# A nanobody against ribosomal protein uL29

A glutamate projects from a helix of the target, large ribosomal subunit protein uL29 from Actinomycetota, and hydrogen-bonds to the backbone of the starting nanobody's second binding loop, CDR2. All structures and binding outcomes here are predictions from modeled complexes, not measurements.

Target sequence: MATKVTTTASDLDTASIVERLAEEKDRLFKLRLQNATGTLENTAGLRSARKEIARYETELRAREIEAAEALAQEQEEKA

Starting nanobody: QVQLQESGGGLVQAGGSLRLSCAGSGRSLGSFGTAWFRQAPGKEREFVSSIRAVSKGTVYRDSVKGRFTIARDNAANAVYLQMNSLKPEDTAVYYCAAVDLDTKRKYWGQGTQVTVSS

This is the structural model for those sequences.
Amino acid sequence: MATKVTTTASDLDTASIVERLAEEKDRLFKLRLQNATGTLENTAGLRSARKEIARYETELRAREIEAAEALAQEQEEKA
Amino acid sequence: QVQLQESGGGLVQAGGSLRLSCAGSGRSLGSFGTAWFRQAPGKEREFVSSIRAVSKGTVYRDSVKGRFTIARDNAANAVYLQMNSLKPEDTAVYYCAAVDLDTKRKYWGQGTQVTVSS
């Protein structure tokens, strides 16, 4: 168990990750709009949002792969 | 835990179509990878098609590609298998299976019979 206060993606259930991913994507969209209109003074939020999105997507992809592997043990592949 | 209930099976002539439904209850199927398997009399159970929980990735057994389409409807909490151009060799009991992305536990429905007459 990590001793840090931060919540890692692997500690969240899938439904929570999906919700947070949607929130971060919305945040990124708003930041991009501010940047395009010249009202964004600090671009660190863009990098932060992209980083969090990447972390959530990576965790979801890993879970999808593991689930696909569980189903594959039931498969009959190629003759 | 999730409960799965298949429906839509029946008797159809070769070349016909059926749509199978797999309804989930107890939990949202949006957190489950879902697949269809089938078992003909005297044969081992075989994979037919799957759909990922979060992404829309799909996989099909080669012998059904182009004829069968799997789809997810999270609002209805269901996964569907549209079966077109049915052949006698598609005759089987079709089972819905789901894998929990969090626990990796597998859940099965009771099956629905599909019979394709020549």

Residues are numbered sequentially along each chain, not by an antibody scheme, and that target glutamate is E64. Every replacement is made in the binder, and each design is built on and compared with the running best.

## CDR1 and CDR2

Binder S31, in CDR1, only grazes target T14 and A15. What does S31F do?

Result: The design outperforms the start in silico and becomes the running best. F31 packs against both residues, probably because its ring reaches nonpolar surface that serine leaves uncovered.

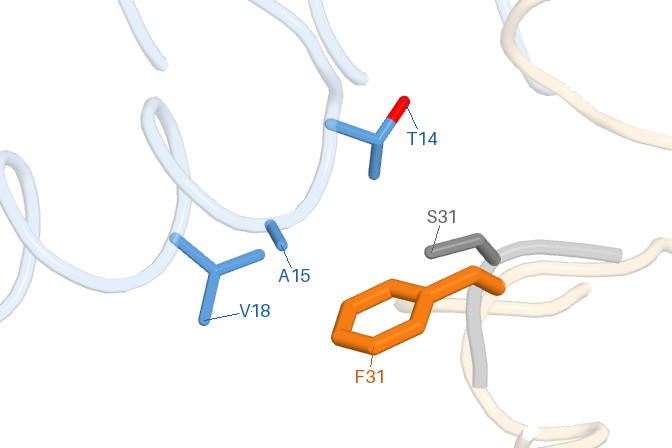
S31F beside target T14, A15 and V18, with the old side chain gray, the new one orange and target residues blue. Here and below, any dashes link polar atoms that lie close in one sampled model; a bond that most other predictions lack is treated as absent in the text.

In CDR2, R52 lies against target E64, while V54 touches target L60 and hydrogen-bonds to E64 through its backbone. How does R52K/V54F fare?

Result: It ranks about the same and is set aside. Both positions keep their contacts, and F54 adds packing with target T14, V18 and E64. Binder S55 loses its hydrogen bonds to E64, so gains and losses may cancel.

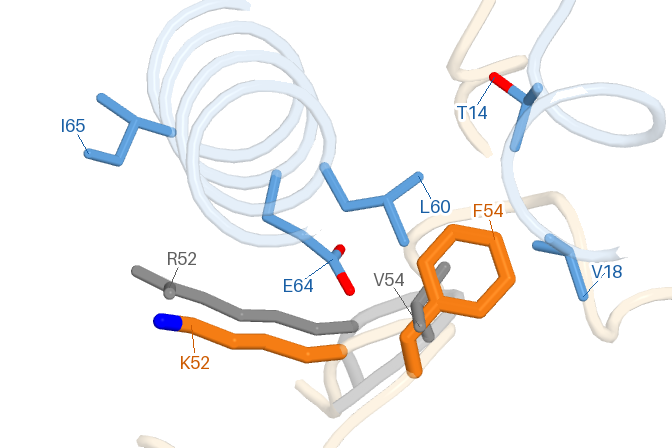
R52K/V54F near target T14, V18, L60 and E64.

Binder G33, in CDR1, scarcely reaches target L71. What follows from G33S?

Result: Predicted binding is essentially unchanged, and glycine stays. The serine meets target A67, apparently too small an addition to matter.

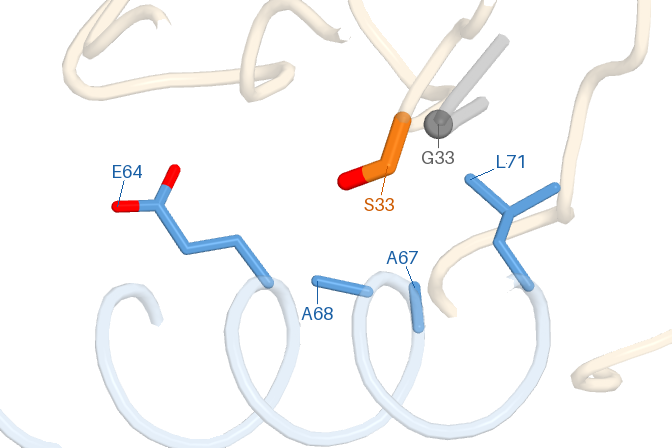
G33S near target E64, A67, A68 and L71.

## Around target L60, R63 and E64

Binder L101, in CDR3, rests on target R63. How does its isomer compare in L101I?

Result: The predicted loss is large, so leucine remains. I101 touches target T14 and A67 as well as R63, so the contacts do not explain the drop. Branching next to the backbone may suit this loop poorly.

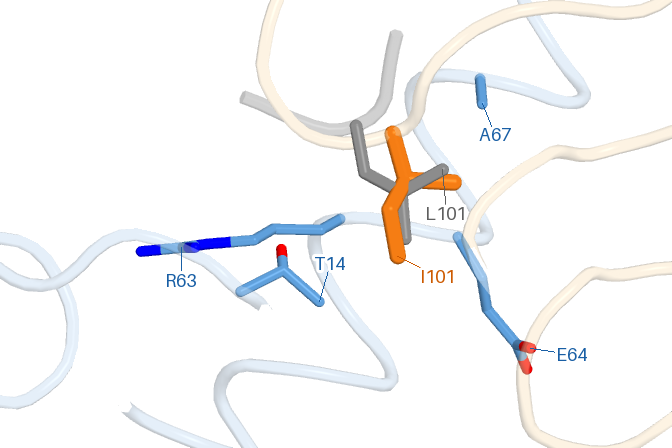
L101I near target T14, R63, E64 and A67.

Binder V54 meets target L60 with its side chain and E64 with its backbone. What happens with V54A?

Result: This design ranks lower and is dropped. Alanine keeps the backbone bond but no longer reaches L60, suggesting that this hydrophobic contact matters. Some distant contacts, with target L71, E74 and Q75, also disappear.

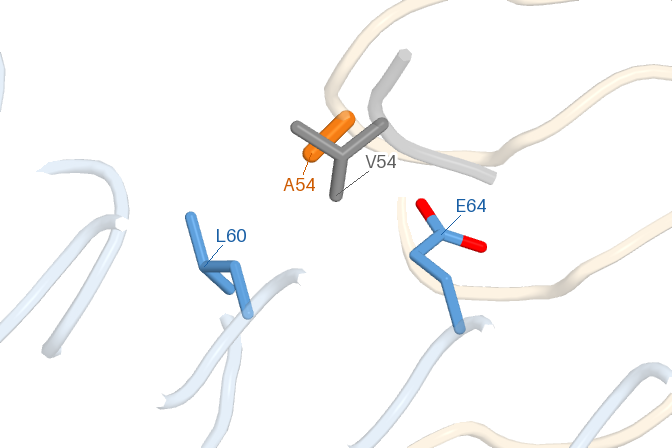
V54A near target L60 and E64.

What if V54N puts an amide in place of the valine touching target L60?

Result: It underperforms in silico, and valine stays. N54 preserves the backbone bond to target E64 but loses L60, and binder S55 lets go of E64. As with alanine, the missing nonpolar contact is a likely cause.

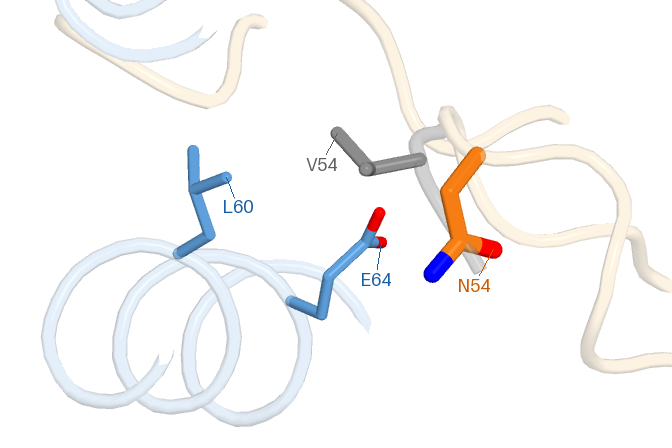
V54N near target L60 and E64.

Binder S55 hydrogen-bonds to target E64 through both backbone and side chain. Where does S55N rank?

Result: It comes out about level, leaving the running best as it is. N55 hardly contacts E64, but the backbone of binder A53 picks up a bond to that glutamate, which may compensate.

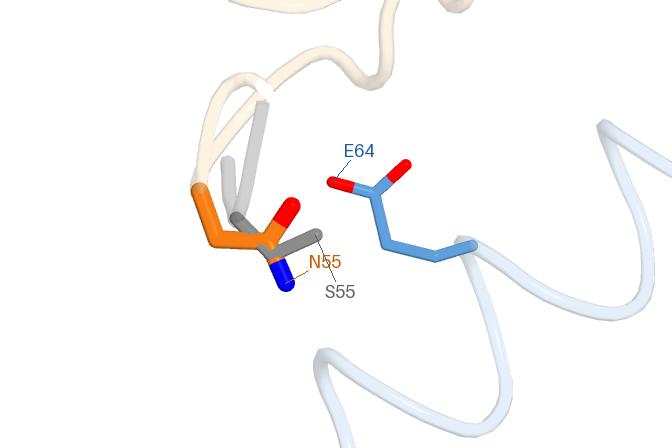
S55N near target E64.

## Target T14, A15 and the neighboring helix

Binder F31 covers target T14 and A15, and binder S55 bonds to target E64. What is the effect of F31L/S55G?

Result: There is no clear predicted change, and neither replacement is kept. L31 covers the same pair, suggesting that an aromatic ring is not essential. G55 makes no lasting contact, while the backbone of binder A53 again bonds to E64.

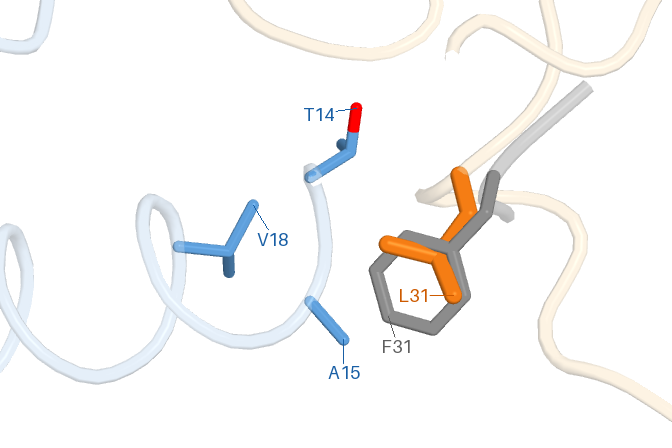
F31L near target T14, A15 and V18.

With binder F31 on target T14 and A15, and binder L101 on target R63, how does F31Y/L101F perform?

Result: It ranks far lower and is discarded. Both residues keep their partners, with Y31 adding target V18 and F101 adding target T14, E64 and A67, so the contacts offer no explanation. The L101I outcome casts suspicion on position 101, but neither replacement is tested alone.

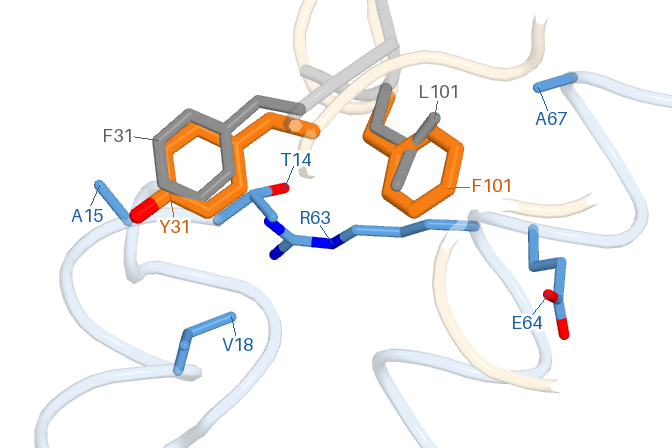
F31Y/L101F near target T14, A15, V18, R63, E64 and A67.

## Along the helix at target E66 and L71

Binder K104, in CDR3, lies along target E66 and forms a salt bridge with it. What does K104Y change?

Result: The ranking holds roughly steady, and lysine is retained. Tyrosine gives up the salt bridge but packs against target R63 and E66, perhaps an even trade.

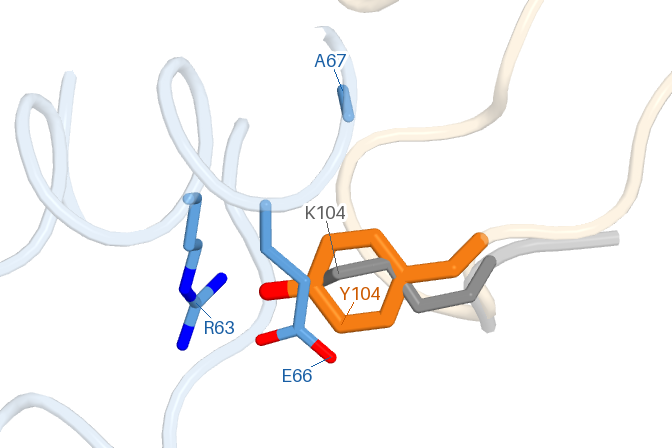
K104Y near target R63, E66 and A67.

Binder A35 sits against target L71. How does A35D fare?

Result: It is predicted to diminish binding sharply and is not carried forward. No reliable bound arrangement emerges, so the new contacts are unknown. Burying a carboxylate beside leucine would plausibly cost hydration with no charged partner in return.

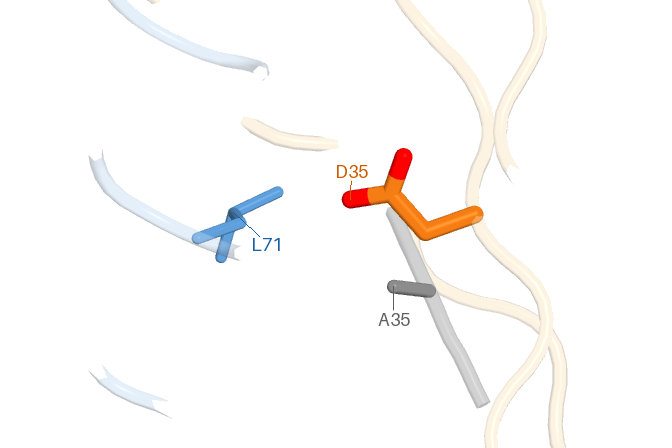
A35D near target L71.

## Target A68 and the CDR1 contacts

Binder R52 leans on target E64. What comes of R52Y?

Result: A predicted gain makes this the running best. Y52 keeps E64 and reaches target A68, while binder L101 gains target E64 and A67. A flat ring probably covers this helix face better than a flexible, charged chain.

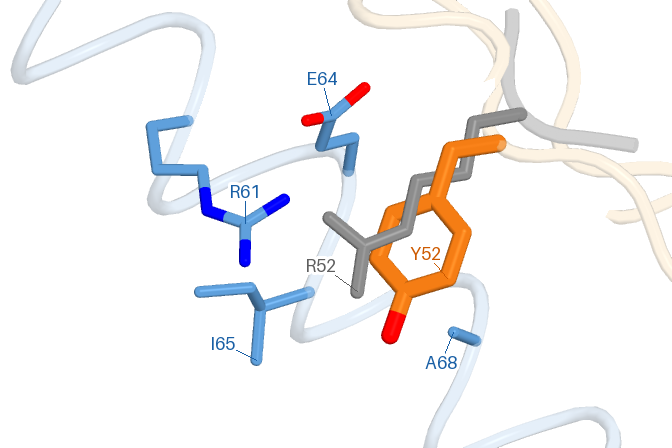
R52Y near target R61, E64, I65 and A68.

Binder F31 now contacts target T14, A15 and V18. What happens when F31S restores the original serine?

Result: The design underperforms by a wide margin in silico, so F31 stays. Serine touches only T14, and binder Y52 and L101 lose target A68 and A67, respectively. A large hydrophobic residue here may both cover its own patch and help seat the other loops.

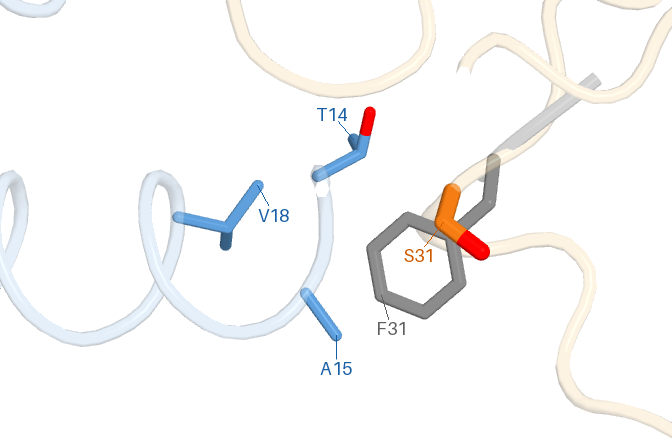
F31S near target T14, A15 and V18.

Binder G33 just brushes target A67 and L71, while V99, in CDR3, packs against target A67, A70 and L71. Where does G33H/V99A rank?

Result: It ranks higher, and both replacements enter the running best. H33 lies on target A67 and A68, A99 keeps A67 and L71, and binder A97 and K106 gain L71 as binder A35 loses it. Shrinking one side chain may make room for enlarging the other, though neither can be credited separately.

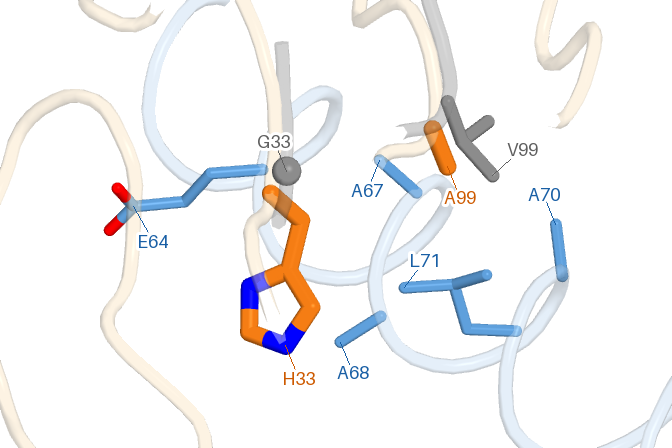
G33H/V99A near target A67, A68, A70 and L71.

## The flanks at target L60 and E74

Binder V54 still touches target L60 and bonds to E64 through its backbone. What does V54I do?

Result: The prediction barely moves, and valine is kept. Isoleucine preserves both interactions and adds packing against E64, consistent with valine already supplying enough hydrophobic reach.

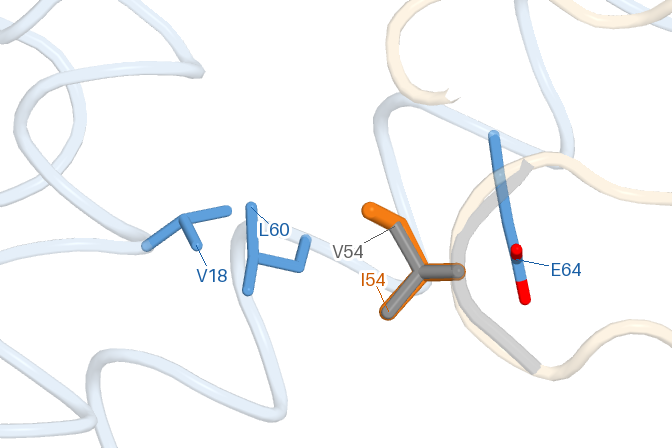
V54I near target V18, L60 and E64.

Binder K106, in CDR3, contacts target L71 and forms a salt bridge with target E74. How does K106R compare?

Result: The two rank about equally, so lysine stays. Arginine keeps those interactions and adds target A70, and binder W108 gains a hydrogen bond to E74. Either positive side chain seems to serve.

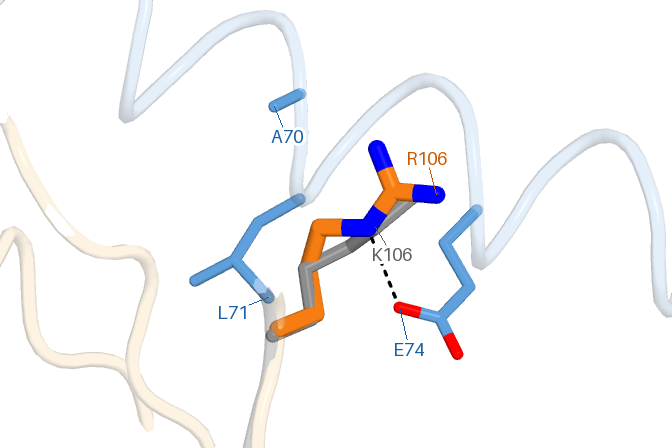
K106R near target A70, L71 and E74.

## The whole interface

The best design overall carries S31F/G33H/R52Y/V99A. It far outperforms the start in silico, and its interface is predicted with confidence.

Final nanobody: QVQLQESGGGLVQAGGSLRLSCAGSGRSLGFFHTAWFRQAPGKEREFVSSIYAVSKGTVYRDSVKGRFTIARDNAANAVYLQMNSLKPEDTAVYYCAAADLDTKRKYWGQGTQVTVSS

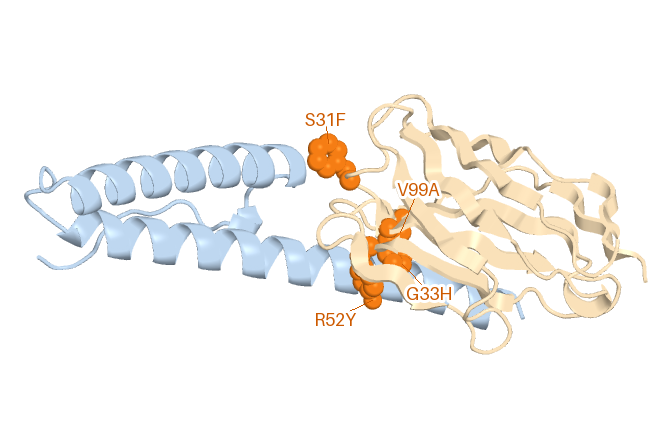
The final complex, with the target pale blue, the binder pale orange and side chains that differ from the start as orange spheres.

The predictions favor a binder that covers the target's small nonpolar patches: a large hydrophobic residue at 31 over target T14 and A15, tyrosine at 52 over target E64, I65 and A68, and a nonpolar residue at least as large as valine at 54 against target L60. Histidine at 33 paired with alanine at 99 suits the surface formed by target A67, A68 and L71, and leucine is preferred at 101 beside target R63.

Polar contacts surround this packing. The CDR2 backbone bonds to target E64, and binder K104 and K106 pair with target E66 and E74. Binder D102, never varied, bonds to target T14 and forms a salt bridge with target R63. Binder positions 55, 104 and 106 tolerate the alternatives tried.

The predictions disfavor serine at binder position 31, aspartate at 35, alanine or asparagine at 54, isoleucine at 101 and the F31Y/L101F pair, even where a replacement touches more of the target.